Q: The target is a DUF3806 domain-containing protein from an Acidobacteriota bacterium: MNQLKAIEENAELVINGVGRMCGVQLDYDEKSVEWLDGYIKRNRKDFDEKTVEKMTNILGSFLGECIRRNFGGEWKISENGFGIIFDSKNAVYPFAKTEKHLRNGSEDSIVGLYKMIPVVFNK

The starting nanobody, numbered sequentially, is: QVQLQESGGGLVQAGGSLRLSCAASGRTGSFIIMGWFRQAPGKEREFVATVHWPSGRAVYADFVKGRFTLSRDNAKNMVYLQMNSLKPEDTAVYYCGALEIVDVYNQVYLKDYWGQGTQVTVSS

Predicted starting complex, target first:
């Protein structure tokens, strides 16, 4: 319960902090995931290791909340890590994906993950 | 703990220039975005220009493109807004804002800070 509340609070801070400070209106939708994908692309190489860790937590919370609110699923700890579990076969791991995008670039794009969910999980 | 102090506001004739400064003190974490917003009487606070601190990349509201330039002094934790070709509609209280990543008890969150504002008045 505390962890879910922290995730929701961090997701709101992406909208009211990062978005507002960049002059953009963000919501929990695909358009905002696309904006955030661009934000990572533009800024990732200037983040040091500590910033990557912190931004993973914050931006991963937002990505996960976009997924949960629009496609469903439930935040759970599994043997594969902390993620959004849809069923026994279908899960995504927004924090891991966000970290990979920050570290590796567009080959691990967060918008790529977001867009594949309705296609692959029949949502 | 973090304090933002604006300076450089004042009265100027249309077509004139002003330079706003904002100094940050009491910082305990890492700024990621810092810059300027403004609020005219009876209106909501609106985005003017900010810099992404790690990269130095600035973004500007459409209405100030070409007239305002944002710069920073990373070593002094300062941002500056050079305002040229000022118009009466630029009259507002200008607020410095900053977004900081804060790490408290092994938890990470974002914290925003705002200055008290500095009045800019552009007469025709």
């Amino acid at each position: 319960m505390n962890q879910l509340k922290a995730i929701e609070e961090n997701a709101e801070l992406v909208i009211n902090g990062v978005g507002r400070m960049c002059g953009v209106q963000l919501d929990y939708d695909e358009k905002s995931v696309e904006w955030l994908d661009g934000y990572i692309k533009r800024n990732r190489k200037d983040f040091d290791e500590k910033t990557v860790e912190k931004m993973t937590n914050i931006l991963g919370s937002f990505l996960g909340e976009c997924i949960r609110r629009n496609f469903g699923g439930e935040w759970k700890i599994s043997e594969n890590g902390f993620g959004i579990i849809f069923d026994s076969k279908n899960a995504v791991y927004p924090f891991a994906k966000t970290e990979k995008h920050l570290r590796n670039g567009s080959e691990d794009s967060i918008v790529g993950l977001y867009k594949m969910i309705p296609v692959v999980f029949n949502k | 703990q973090v304090q933002l102090q604006e300076s450089g506001g004042g009265l100027v004739q249309a077509g004139g220039s002003l330079r706003l400064s904002c100094a940050a003190s009491g910082r305990t974490g890492s700024f990621i975005i810092m810059g300027w917003f403004r609020q005219a009487p009876g209106k909501e606070r609106e985005f003017v220009a900010t810099v992404h601190w790690p990269s130095g990349r600035a973004v500007y509201a459409d209405f100030v493109k070409g007239r305002f330039t944002l710069s920073r002094d990373n070593a002094k934790n300062m941002v500056y807004l050079q305002m040229n070709s000022l118009k009466p509609e630029d009259t507002a209280v200008y607020y410095c804002g900053a977004l900081e990543i804060v790490d408290v008890y092994n938890q990470v969150y974002l914290k925003d800070y705002w200055g008290q504002g500095t009045q800019v008045t552009v007469s025709s």

A: Every structure and every gain, loss or tie here is a computational estimate, not a measurement.

Q: In the binder's CDR2, Ser55 touches target Asp46 and Arg57 touches target Arg42. Which direction does binding move with serine 55 to lysine plus arginine 57 to tyrosine?

A: Downward, in the prediction. Lys55 still meets Asp46, but Tyr57 only grazes Arg42. Disturbed neighbours may explain it: binder Pro54 loses its packing, and binder His52 its hydrogen bond to target Asn43.

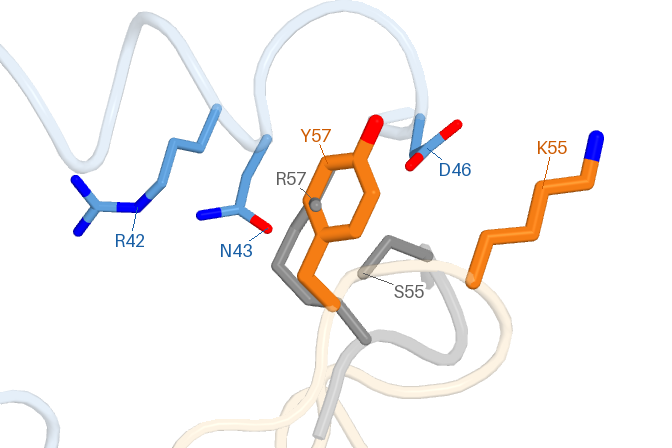
Serine 55 to lysine and arginine 57 to tyrosine, old side chains gray and new orange, with target Arg42, Asn43 and Asp46 in blue. Throughout, dashed lines are the polar contacts of just the one model drawn; some don't hold up in repeat predictions, and the text doesn't count them.

Q: In CDR3, Ile101 rests against target Lys54 and Met55, and Asp112 grazes target Arg20. Should I worry that isoleucine 101 to aspartate plus aspartate 112 to glutamate might wreck binding?

A: Yes, predicted binding worsens sharply, and no reliable complex emerges. Putting charge into a nonpolar contact is a plausible cause, though neither mutation is isolated.

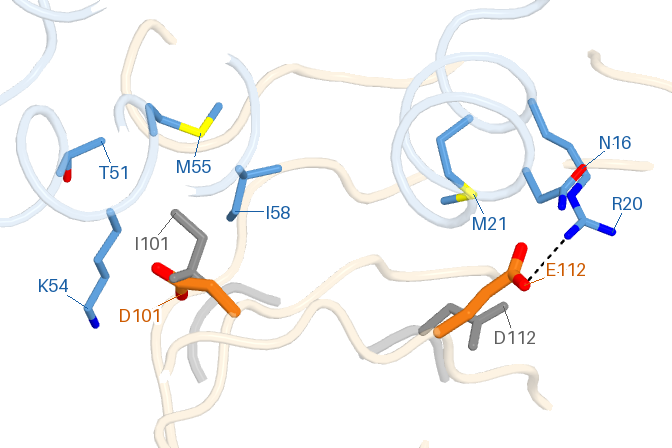
Isoleucine 101 to aspartate and aspartate 112 to glutamate, with target Arg20, Lys54 and Met55.

Q: CDR3's Tyr109 skims target Asn10 and Ile58. How would you describe the impact of tyrosine 109 to threonine?

A: Strongly positive, by prediction, so this becomes the parent sequence. Threonine skims the same residues plus target Leu13, and binder Val108 gains target Asn57. Shedding the bulky ring may let the loop settle.

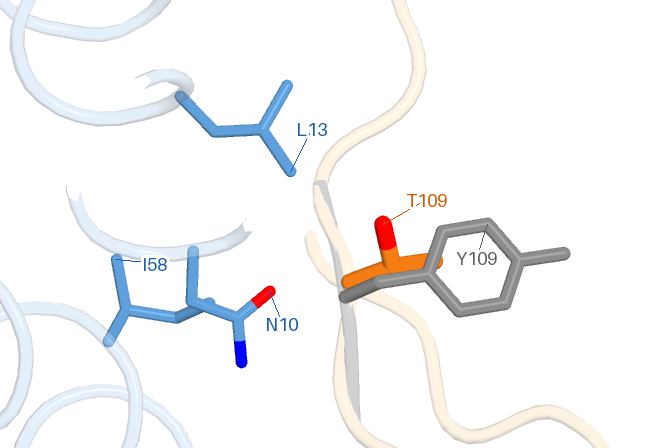
Tyrosine 109 to threonine, with target Asn10, Leu13 and Ile58.

Q: Neighbouring Leu110 lies against target Leu13 and Ile58. Is my colleague right that leucine 110 to isoleucine weakens binding?

A: Yes, predicted binding falls steeply. Both contacts survive, but binder Leu99 loses target Val18. Branching nearer the backbone may shift the surrounding packing in this sequence.

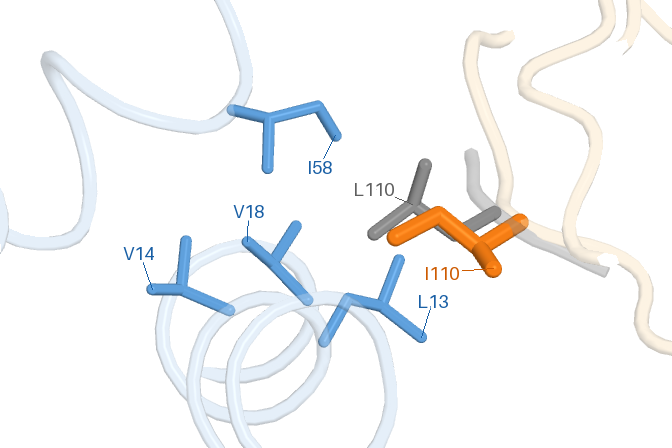
Leucine 110 to isoleucine, with target Leu13, Val18 and Ile58.

Q: CDR2's His52 hydrogen-bonds to target Tyr39 and Asn43, while CDR3's Leu99 covers target Gly17, Val18 and Met21. What does histidine 52 to arginine plus leucine 99 to isoleucine do to the complex?

A: It is expected to weaken it greatly, leaving no dependable binding arrangement. Arginine may be too long, or isoleucine the wrong shape.

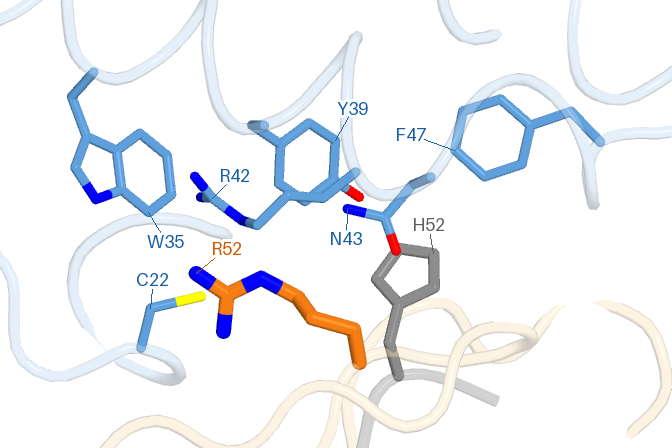
Histidine 52 to arginine, with target Tyr39, Asn43 and Phe47.

Q: Any binding penalty from serine 55 to leucine, where the binder meets target Asp46?

A: Yes, a large predicted one. Leucine hardly reaches Asp46. Binder Gly56 gains a backbone hydrogen bond there, but binder Phe37, Thr50 and Pro54 each lose a packing contact. A bulky, greasy group probably suits this acidic spot poorly.

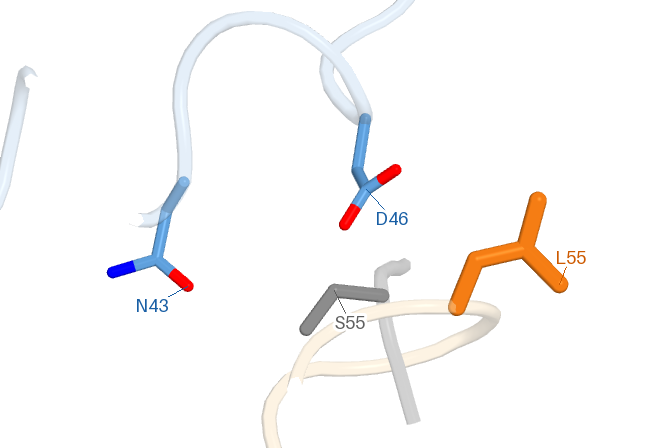
Serine 55 to leucine, with target Asn43 and Asp46.

Q: Which way does binding move with histidine 52 to phenylalanine, at target Tyr39 and Asn43, plus isoleucine 101 to leucine, at target Lys54 and Met55?

A: Far downward, as modelled. Leu101 adds target Thr51, and binder Asp103 forms a salt bridge with Lys54. Phenylalanine, however, cannot make histidine's hydrogen bonds, which probably outweighs those gains.

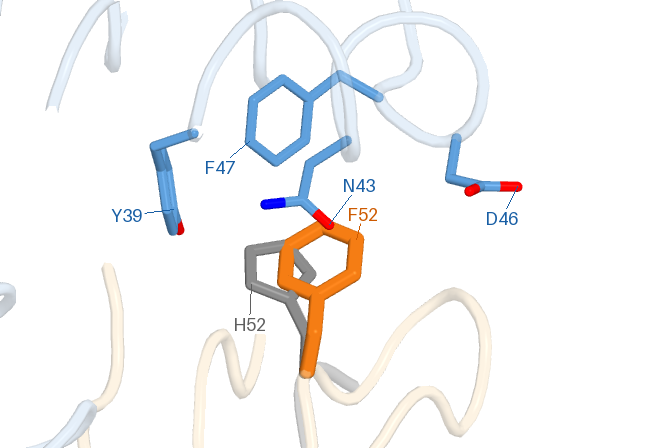
Histidine 52 to phenylalanine, with target Tyr39, Asn43 and Phe47.

Q: CDR1's Phe31 has no lasting target contact. Should I worry about phenylalanine 31 to isoleucine?

A: No, predicted binding stays about level, presumably because isoleucine also makes no lasting contact. The parent sequence stays.

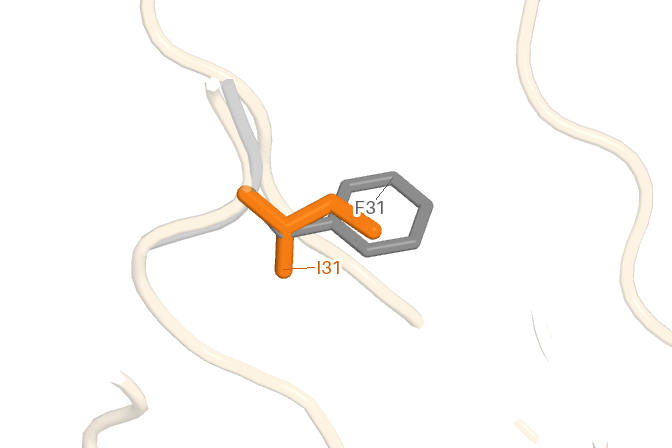
Phenylalanine 31 to isoleucine, with no target residue close enough to draw.

Q: Binder Val108 touches target Lys54, Asn57 and Ile58, and its backbone bonds to target Asn10. What is the impact of valine 108 to proline with isoleucine 101 to leucine, beside target Lys54 and Met55?

A: Positive, the prediction says, and both enter the parent sequence. Proline keeps valine's packing without the Asn10 bond and may stiffen the loop. Leu101 again adds target Thr51, and the binder's Asp103 salt bridge reappears. Either mutation could be responsible.

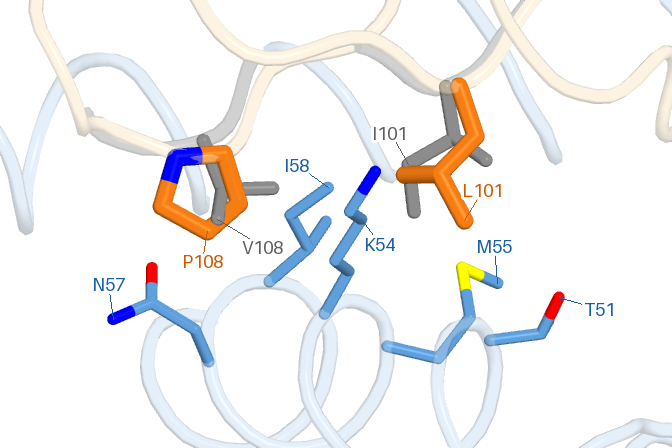
Valine 108 to proline and isoleucine 101 to leucine, with target Thr51, Lys54, Met55, Asn57 and Ile58.

Q: My colleague expects poorer binding from serine 55 to glycine, at target Asp46, plus leucine 110 to isoleucine, at target Leu13 and Ile58. Do you agree?

A: No, computed binding is comparable, though neither is kept. Glycine only brushes Asp46, Ile110 holds both contacts, and binder Pro108 gains a backbone bond to target Asn10. The contacts don't clearly explain why isoleucine is tolerated here.

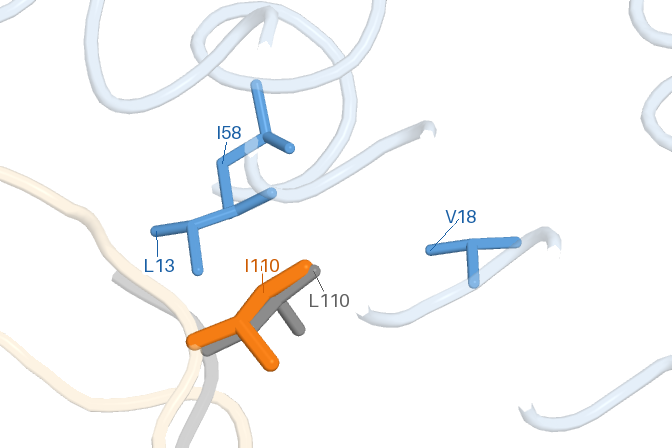
Leucine 110 to isoleucine, with target Leu13, Val18 and Ile58.

Q: Binder His52 bonds to target Tyr39 and Asn43, and Thr109 skims target Asn10, Leu13 and Ile58. What does histidine 52 to phenylalanine plus threonine 109 to histidine do to the complex?

A: It weakens the modelled complex considerably. His109 leans on Leu13, but position 52's hydrogen bonds vanish and binder Pro54 and Ser55 each lose a contact, again suggesting that CDR2 needs its histidine.

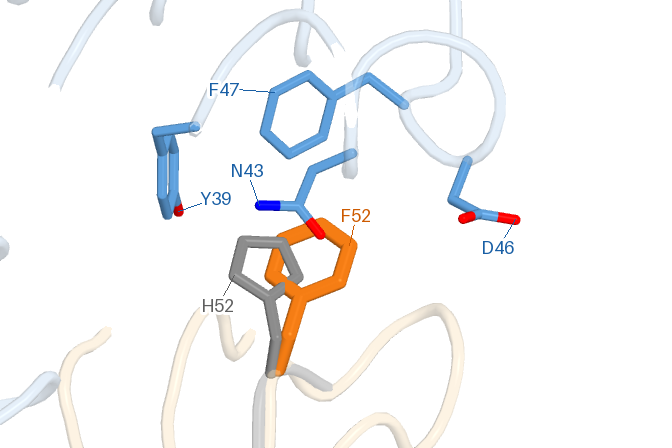
Histidine 52 to phenylalanine, with target Tyr39, Asn43, Asp46 and Phe47.

Q: CDR1's Ile33 touches target Val18 and Met21, and Leu101 touches target Thr51, Lys54 and Met55. Any penalty from isoleucine 33 to phenylalanine plus leucine 101 to tryptophan?

A: Yes, a heavy one is predicted. Phe33 adds target Cys22 and Trp101 trades Thr51 for target Ile58, while binder Pro54 and Leu99 each lose a contact. The large rings may crowd the interface.

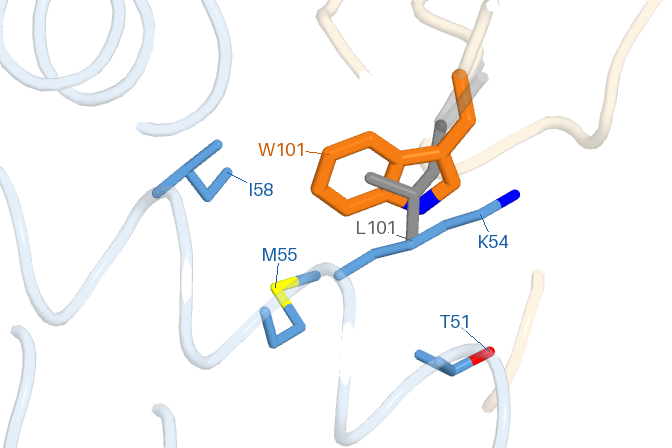
Leucine 101 to tryptophan, with target Thr51, Lys54, Met55 and Ile58.

Q: CDR1's Ser30 grazes target Thr51, and Pro108 meets target Lys54, Asn57 and Ile58. Where does binding go with serine 30 to valine plus proline 108 to alanine?

A: It stays about flat in the prediction, and the parent sequence stands. Val30 still grazes Thr51 and Ala108 keeps only Lys54, so proline's wider packing seems dispensable.

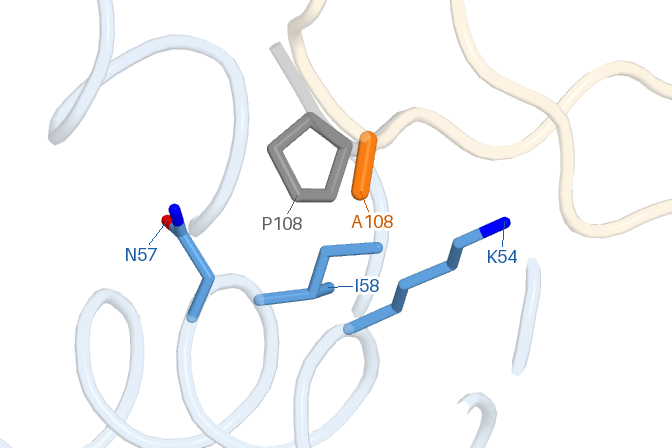
Proline 108 to alanine, with target Lys54, Asn57 and Ile58.

Q: Should I fear isoleucine 33 to asparagine, at target Val18 and Met21, plus leucine 101 to threonine, at target Thr51, Lys54 and Met55?

A: No, computed binding hardly changes, though this mutant isn't carried forward. The Val18 and Thr51 contacts go, as does binder His52's bond to target Tyr39. New CDR3 hydrogen bonds to target Asn10 may compensate.

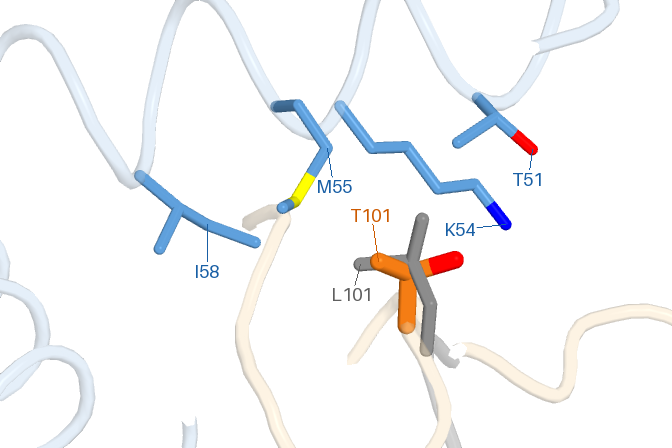
Leucine 101 to threonine, with target Thr51, Lys54 and Met55.

Q: Binder Arg57 now only brushes target Arg42 and Asn43. How would you rate arginine 57 to proline with isoleucine 33 to leucine, at target Val18 and Met21?

A: Negative, by prediction. Leu33 swaps Val18 for target Cys22, and Pro57 remains marginal. CDR2 gains hydrogen bonds to target Asp46 but loses packing, perhaps because proline reshapes the loop.

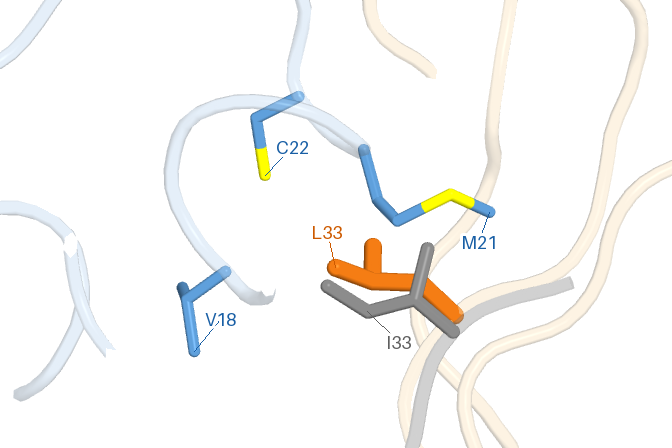
Isoleucine 33 to leucine, with target Val18, Met21 and Cys22.

Q: CDR1's Ile32 skims target Tyr39 and Thr51. Is my colleague right to expect weaker binding from isoleucine 32 to valine plus leucine 110 to isoleucine, at target Leu13 and Ile58?

A: Yes, much weaker as computed. Val32 reaches target Met55 and Ile110 keeps its partners, but binder Ile33 loses target Val18. Both weakened Ile110 mutants lose a Val18 contact, which may be the link.

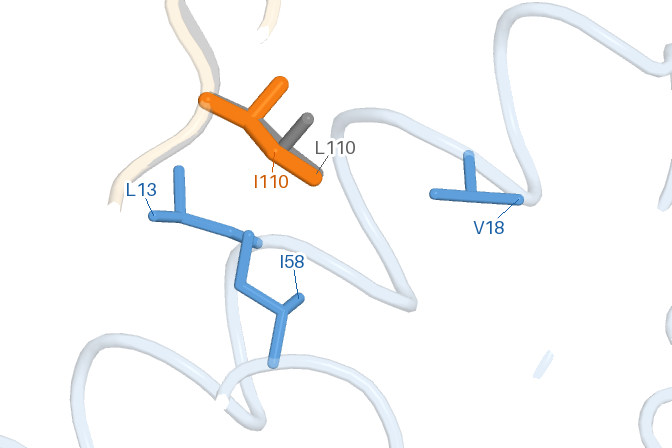
Leucine 110 to isoleucine, with target Leu13, Val18 and Ile58.

Q: In CDR3, Gln107 grazes target Ala6, Asn10 and Asn57, and Asp112 grazes target Arg20. What does glutamine 107 to arginine plus aspartate 112 to asparagine do to the complex?

A: It is predicted to strengthen it, and both are kept. Arg107 settles against Ala6, and Asn112 brushes target Asn16 and Met21. Binder Leu99 loses Met21, but new hydrogen bonds, from binder Arg57 to target Asn43 and binder Pro108's backbone to Asn10, may outweigh that.

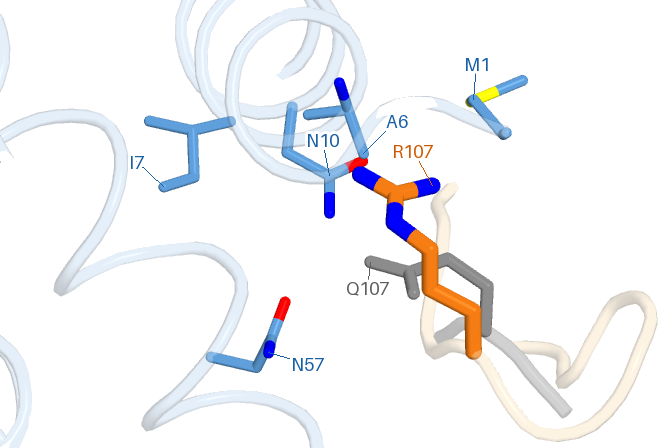
Glutamine 107 to arginine, with target Ala6, Asn10 and Asn57.

Q: Which design is best overall?

A: The one carrying Leu101, Arg107, Pro108, Thr109 and Asn112, predicted to bind far better than the start: QVQLQESGGGLVQAGGSLRLSCAASGRTGSFIIMGWFRQAPGKEREFVATVHWPSGRAVYADFVKGRFTLSRDNAKNMVYLQMNSLKPEDTAVYYCGALELVDVYNRPTLKNYWGQGTQVTVSS

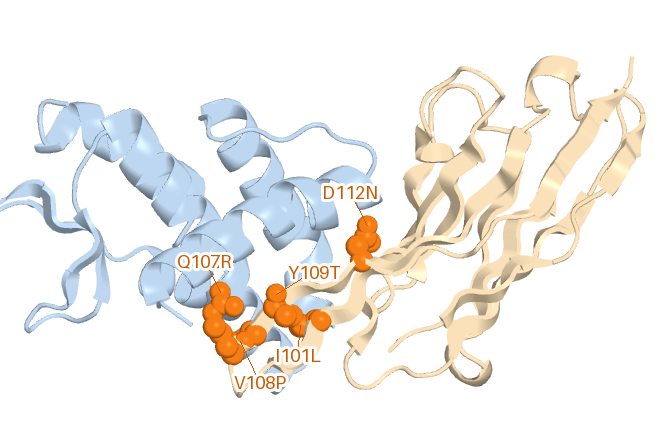
The final complex, target pale blue and binder pale orange, with side chains that differ from the start as orange spheres.

Q: What does this target want from a binder?

A: The predictions favor nonpolar cover around target Val18 and Met21, supplied by binder Ile33 and Leu99 and framework Phe37, Phe47 and Trp114. In CDR2, they favor histidine at 52, bonding to target Tyr39 and Asn43, and a small residue at 55.

Every gain comes from CDR3: threonine replacing tyrosine at 109, then Leu101 with Pro108 and Arg107 with Asn112, each supported only as a pair. Leucine is the safer choice at 110, against target Leu13 and Ile58.

Avoid bulk at binder position 55. On the less certain evidence of paired mutations, also avoid replacing His52 or Arg57, putting aspartate at 101, or adding large rings at 33 and 101.